Editing a minibinder against a Paenibacillus HEPN domain protein

Target, a HEPN domain-containing protein from Paenibacillus (possibly one domain of it): MSFKGDAVKSFLKRAKGKYSAAVYSFENEDYPAAVASLYYSAFQSVSALMIHRDVPENKHTQVRAWVGRELFKQGLISSDLAKMYNRLMDDRQDADYKPTVNITREVVESYFVPVKEFNSIILKMIQQEGLEDLDAFYIN

Starting binder, 67 residues: MSELEKLKEFIKKLKRDGQTAKHSLTDLLFAIEYEDLTLEQAMEIFKKIMERGRERKQKIIKDYLSQ

Here is the predicted structure of the unmutated complex.
């Protein structure tokens, strides 16, 4: 396995781990932590695909622009998933930087299925582009 | 700067200031950027978002006053 393949799998492992962390935070009613973990799960999944494709951008706003331009505009994800990513990035920013933010249980709950779907689509792309042994990184 | 770009920047400012309907404003910014909205289309959607927020506030106040 190449150094790049190891790096891609490292990001995918972290993406799955962040999803599990979001479930834990949600169950403990820590909704700001849950939404931040959900964002990082999606962000690290996209980052894995970007590394696989030799795309060097890694800042949050660069990755958001890449999702819109290279995934949504190319028909690879739905508008609902692209909008979900943008909302989730905003909610994470609020969770990290606004001490008076009120992130509700209902908002966090609404993200779990779409983030799982988003990460699954990205994993499938990486598999189709030749990286093997990715089954363990799918979110159940 | 075009009028559509000015509207986009105004929506971003409202979003940063913690205005209600934040998710709807984020969706509108997405549509402006990627779904080729004209200024007229964007303004119509924006007006609907703001009117729904006003109606929700009015209903909350009305329900409270009826207790």
């Amino acid at each position: 396995m190449s150094f790049k393949g190891d790096a891609v799998k490292s990001f995918l492992k972290r993406a799955k781990g962040k999803y599990s962390a979001a479930v834990y935070s949600f169950e403990n009613e820590d909704y700001p932590a849950a939404v931040a973990s959900l964002y990082y799960s999606a962000f690290q999944s996209v980052s894995a695909l970007m590394i696989h494709r030799d795309v060097p951008e890694n800042k949050h706003t660069q990755v958001r622009a890449w999702v819109g331009r290279e995934l949504f505009k190319q028909g690879l994800i739905s508008s609902d998933l692209a909008k979900m990513y943008n909302r989730l990035m905003d909610d994470r920013q609020d969770a990290d930087y606004k001490p008076t933010v009120n992130i509700t249980r209902e908002v966090v709950e609404s993200y779990f299925v779409p983030v799982k779907e988003f990460n699954s689509i990205i994993l499938k792309m990486i598999q189709q582009e030749g990286l093997e042994d990715l089954d363990a990184f799918y979110i159940n | 700067m075009s009028e559509l770009e000015k509207l986009k920047e105004f929506i971003k400012k409202l979003k940063r200031d913690g205005q209600t309907a934040k998710h709807s404003l984020t969706d509108l910014l997405f549509a402006i950027e990627y779904e080729d909205l004209t200024l007229e289309q964007a303004m119509e959607i924006f007006k609907k978002i703001m009117e729904r927020g006003r109606e929700r506030k009015q209903k909350i106040i009305k329900d409270y006053l009826s207790q």

The site on the target is mostly helical. It runs from G68, F72 and K73, past A82, K83, N86 and R87, to the acidic D90, D91 and D94, with Y111 and the loop residue K98 nearby. The binder lays its second helix along this surface. All edits are to the binder, and the starting design is the first running best. Every structure and every change in binding here comes from computation, not experiment.

Problem. On helix 2, H23 hydrogen-bonds to target D91 and Y111, F30 rests against target F72, A82 and K83, and Y34 lies over target G68, F72 and K73. What does H23R/F30H/Y34M do?

Solution. The variant is far inferior by the score and cannot be placed reliably on the target. Arginine beside target R87 and a polar ring beside target F72 are plausible liabilities, but the edits cannot be separated.

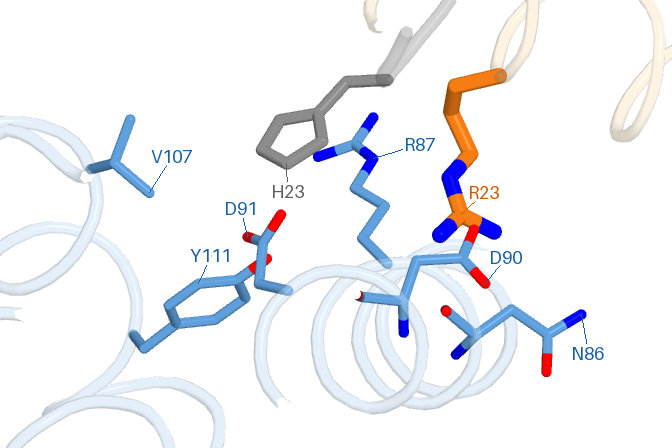
H23R, laid onto the earlier design's pose, near target R87, D91 and Y111, with the old side chain gray, the new one orange and target residues blue. In every panel, a dashed line is a polar contact in that particular model; some don't hold up in repeat predictions, and the text doesn't count them.

Problem. R16 on helix 1 has a backbone hydrogen bond with target K98, and F30 covers target F72, A82 and K83. How does R16K/F30M fare?

Solution. Predicted binding is reduced. M30 keeps the same neighbours, but K16 makes no lasting contact, and binder T26 slips off target R87. Either the lost bond or the trade of a rigid ring for a flexible chain could be responsible.

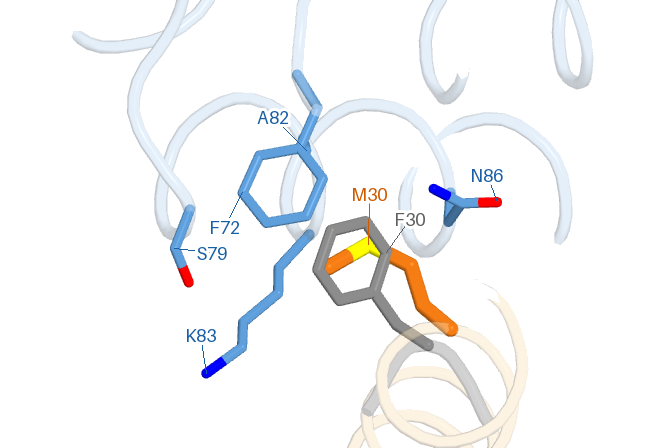
F30M with target F72, A82 and K83.

Problem. Y34 lies against target G68, F72 and K73, with a backbone hydrogen bond to K73. What follows from Y34L?

Solution. Predicted binding is essentially unchanged, and the running best stays. Leucine preserves these contacts, and binder D36 gains a salt bridge to target K73. Nonpolar bulk seems sufficient here, without the ring or hydroxyl.

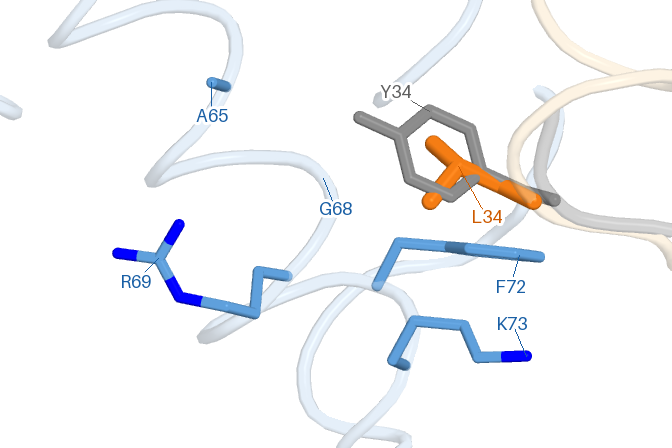
Y34L with target G68, F72 and K73.

Problem. R54 and E55 sit on helix 3 and do not engage the target. What is the effect of R54K/E55K?

Solution. The pair is predicted to boost binding and becomes the running best. Neither lysine reaches the target, so contacts do not explain the gain.

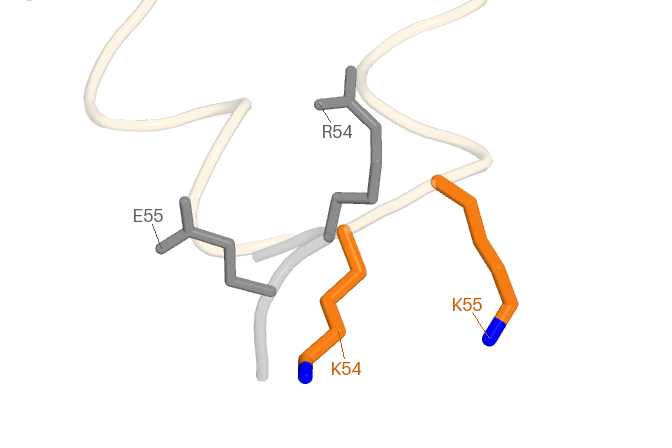
R54K/E55K, with no target residue close enough to draw.

Problem. A21, in the loop before helix 2, has no regular partner on the target. How does A21G compare?

Solution. It is superior by the score and is carried forward. G21 has no partner either. Glycine allows backbone angles that alanine disfavors, which may ease the turn into the binding helix.

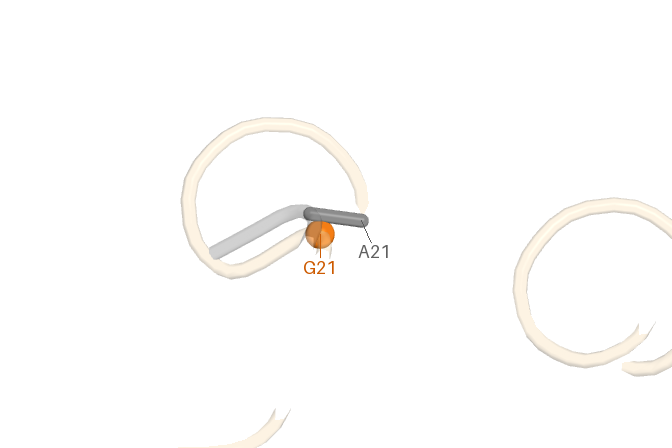
A21G, with no target residue in drawing range.

Problem. Y34 still covers target G68, F72 and K73. What happens with Y34Q?

Solution. This variant is less likely to bind, by the model. Q34 retains target F72 and the backbone bond to K73, but no longer nestles against G68 or K73. Since leucine was tolerated, a polar amide probably covers this patch less well than a nonpolar group.

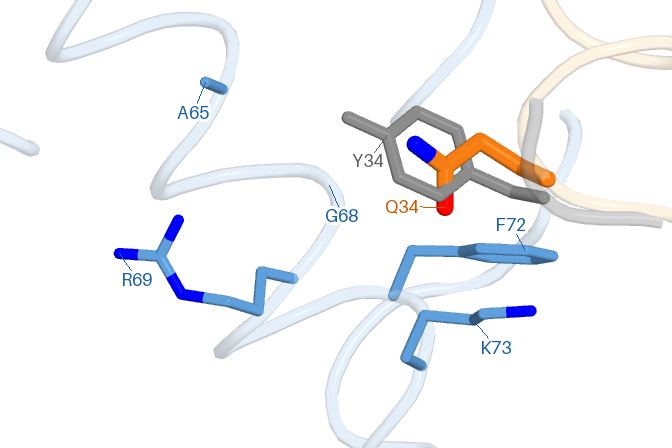
Y34Q with target G68, F72 and K73.

Problem. E35, in the loop after helix 2, leans on target F72 and forms a salt bridge with target K83. What does E35A do?

Solution. Predicted binding is greatly reduced. Alanine loses both contacts. As a lone edit, it makes a strong case for glutamate, whose carbon chain can meet the ring while its carboxylate pairs with the lysine.

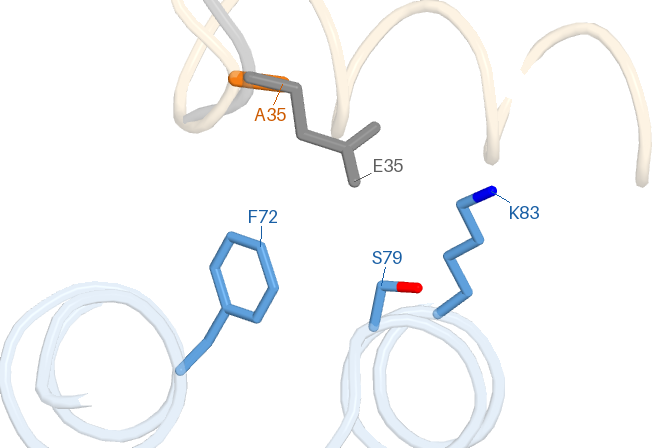
E35A with target F72, S79 and K83.

Problem. S24 on helix 2 and R52 and G53 on helix 3 make no persistent target contact. How does S24D/R52K/G53A fare?

Solution. Predicted binding is improved, and all three edits join the running best. The new residues stay off the target, but binder D36 gains a salt bridge to target K73, while binder K22 leaves target D90. Aspartate suits the start of a helix and alanine favors helix more than glycine does, so a steadier fold is plausible, though no single edit can be credited.

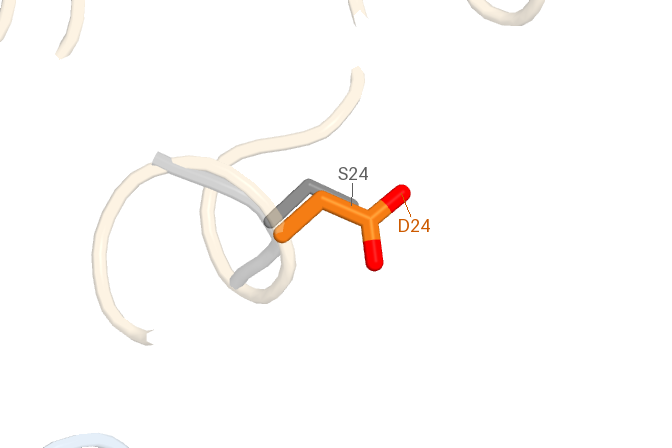
S24D, with no target residue near enough to show.

Problem. L29 and A31 flank F30 on helix 2 without holding the target themselves. What comes of L29E/A31G?

Solution. The pair is predicted to diminish binding sharply, and the model finds no dependable binding position. A charge in place of leucine could disturb the binder's core, and glycine could loosen the helix.

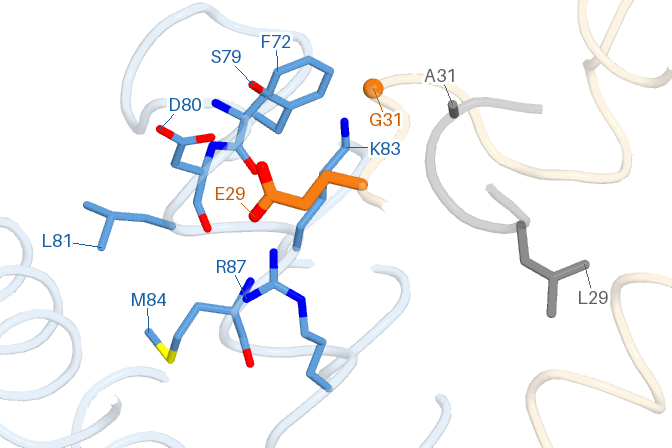
L29E/A31G, laid onto the earlier design's pose, with target F72, K83 and R87.

Problem. Like A31, I45 on helix 3 has no stable target partner. What about A31G/I45E?

Solution. The variant is about level by the score and is not kept. Neither new residue meets the target, though binder K22 returns to target D90. With G31 tolerated here, L29E becomes the likelier cause of the previous loss.

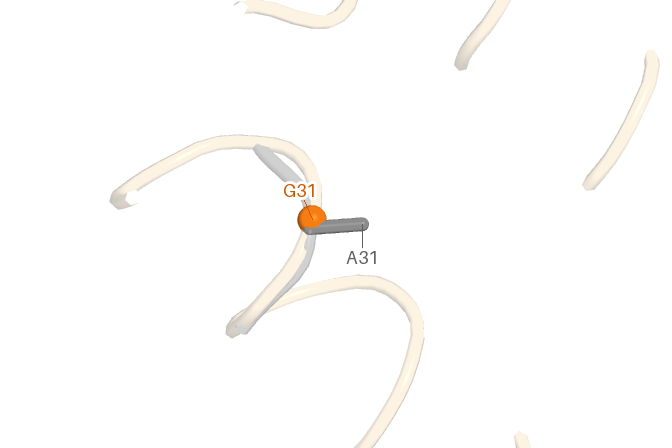
A31G, with no target residue close enough to draw.

Problem. F10 on helix 1 and T20 in the following loop are outside the interface. What does F10E/T20I change?

Solution. Predicted binding is about the same, so the running best stands. Both positions remain outside the interface, which may be why such different chemistry matters so little.

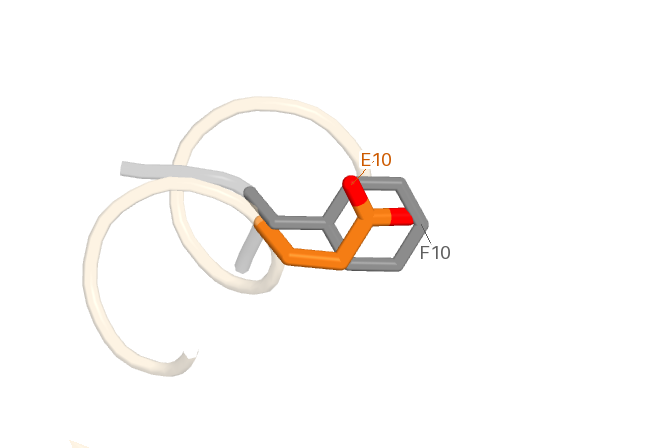
F10E, with no target residue in drawing range.

Problem. H23 lies against target R87 and D91 and hydrogen-bonds to D91. T26 touches target N86 and R87 and hydrogen-bonds to target D90. How does H23N/T26V fare?

Solution. It is far less likely to bind, by the model. N23 keeps only target R87, and V26 sits against target N86, R87 and D90 with no hydroxyl to offer. Binder K22 gains salt bridges to target D90 and D91, but these apparently cannot replace the lost hydrogen bonds.

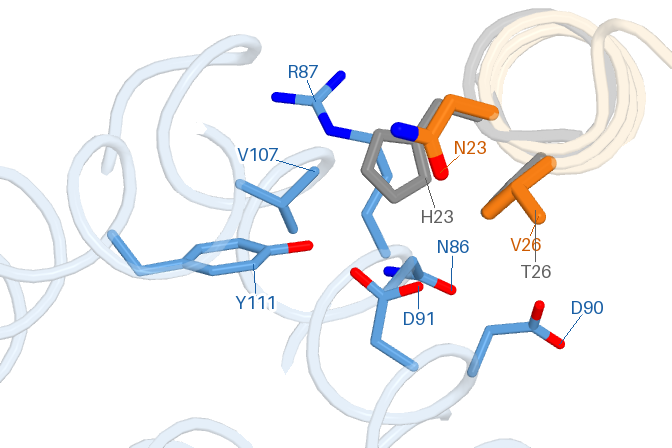
H23N/T26V with target N86, R87, D90 and D91.

Problem. Y34 and E35 both touch target F72, and they also engage target K73 and K83, respectively. What is the result of Y34G/E35Y?

Solution. Predicted binding is strongly reduced. G34 only grazes target F72 and K73, while Y35 reaches F72 but cannot form the salt bridge. Binder E33 picks up a backbone bond to target K73. The aromatic ring evidently does not serve when moved along by one place at the cost of the acid.

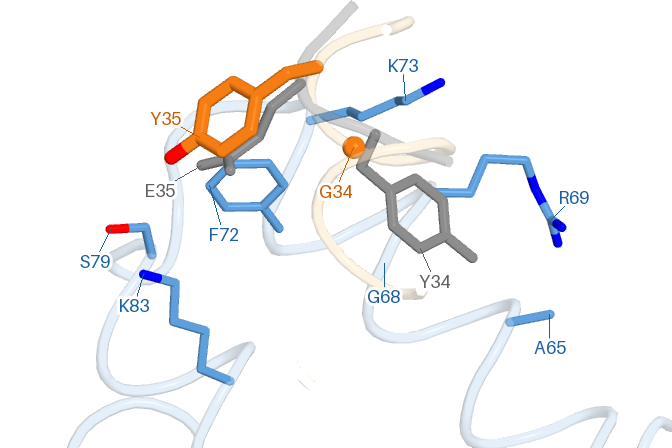
Y34G/E35Y with target G68, F72, K73 and K83.

Problem. Binder K15, D27 and D36 form salt bridges with target D90, R87 and K73, respectively, and D27 also touches target K83. What does K15H/D27E/D36A do?

Solution. The variant is far inferior by the score, with no trustworthy placement on the target. Histidine is mostly neutral, alanine is uncharged and glutamate is longer than aspartate, so each pairing may suffer. Their shares are unknown.

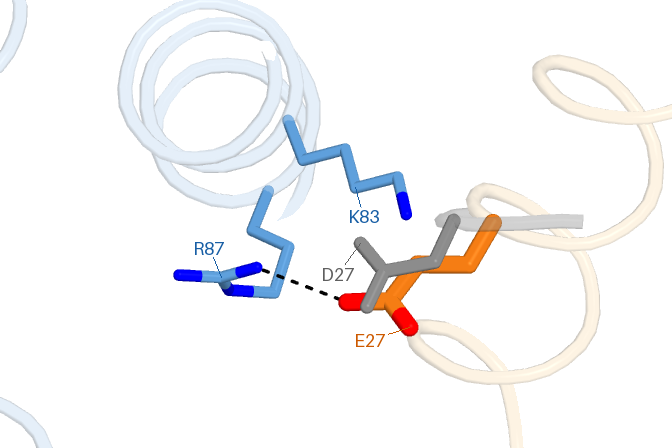
D27E with target K83 and R87.

Problem. Binder K15 pairs with target D90, E35 with target K83, and D36 with target K73. How does K15I/E35R/D36E compare?

Solution. These edits are predicted to diminish binding greatly. I15 touches target D90 without a charge, R35 merely brushes target S79, and E36 finds no partner. Binder Y34 also loses its backbone bond to target K73. Arginine is probably unwelcome near target K83, consistent with position 35 needing an acid, though the other edits may contribute.

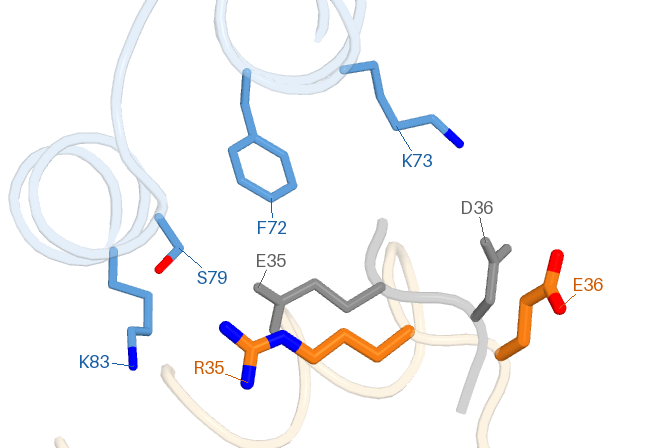
E35R/D36E with target F72, K73, S79 and K83.

Problem. L4, early in helix 1, does not engage the target. What is the effect of L4I?

Solution. Predicted binding is effectively unchanged, and the edit is not kept. Isoleucine is similarly nonpolar and also stays clear of the target.

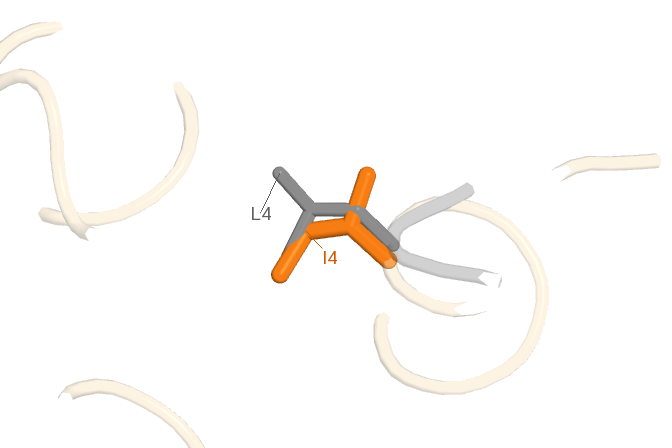
L4I, with no target residue near enough to show.

Problem. H23 hydrogen-bonds to target D91, and D27 forms a salt bridge with target R87. What happens with H23F/D27N?

Solution. The variant is much less likely to bind, by the model, and its position on the target is uncertain. Phenylalanine cannot donate the hydrogen bond and asparagine lacks the charge, suggesting that roughly similar shapes are not enough.

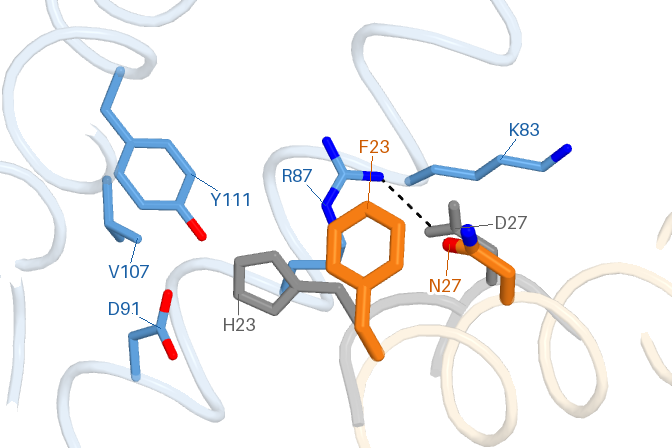
H23F/D27N with target K83, R87, D91 and Y111.

Problem. Binder K15 pairs with target D90, H23 bonds to target D91, and Y34 covers target G68, F72 and K73. How does K15H/H23Y/Y34F fare?

Solution. Predicted binding is reduced. H15 hydrogen-bonds to target D90, and Y23 to target D91 and Y111. F34 extends to target A65 but lacks the backbone bond to K73. Binder K22 switches from target D94 to D91, binder E33 pairs with target R64, and binder D27 leaves target K83. Keeping a donor at 23 may limit the loss, but no edit is isolated.

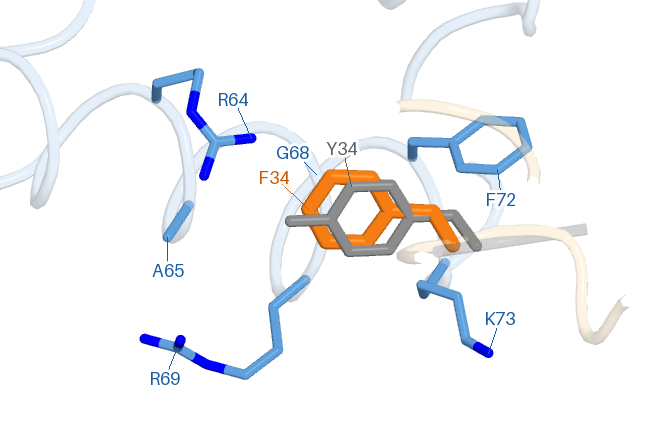
Y34F with target A65, G68, F72 and K73.

The overall best carries A21G/S24D/R52K/G53A/R54K/E55K. It is far superior to the start by the score, and its predicted interface is confident.

Final binder: MSELEKLKEFIKKLKRDGQTGKHDLTDLLFAIEYEDLTLEQAMEIFKKIMEKAKKRKQKIIKDYLSQ

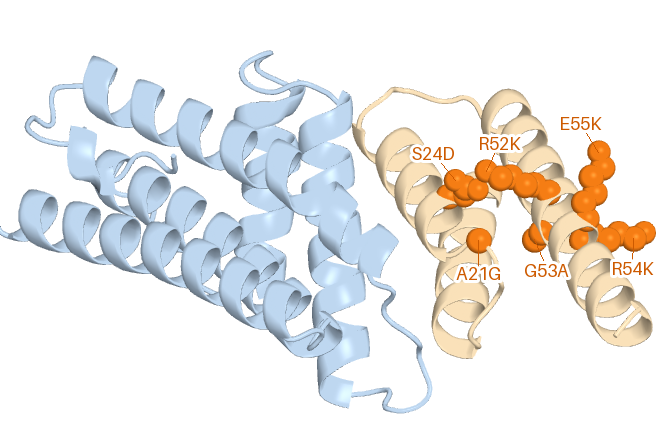
The final complex, with the target pale blue, the binder pale orange and side chains that differ from the start as orange spheres.

The predictions favor a binder whose helix 2 and following loop match the target's changing chemistry. At the acidic end, they favor hydrogen-bond donors, H23 for target D91 and T26 for target D90, with binder K15 and K22 pairing with target D90 and D94 and binder R16 bonding to target K98. Facing target R87, K83 and K73, they favor the acids D27, E35 and D36. Around target F72, they favor nonpolar bulk: phenylalanine at 30, and tyrosine or leucine at 34. The evidence is clearest at 34 and 35, which were edited alone; the rest comes from combined edits or modelled contacts.

The predictions argue against removing the acid at 35, putting glutamine or glycine at 34, stripping the donors from 23 and 26, and probably placing a charge at 29. Every retained edit lies at a position without direct target contact, so they favor preserving the contact residues and refining the scaffold that presents them.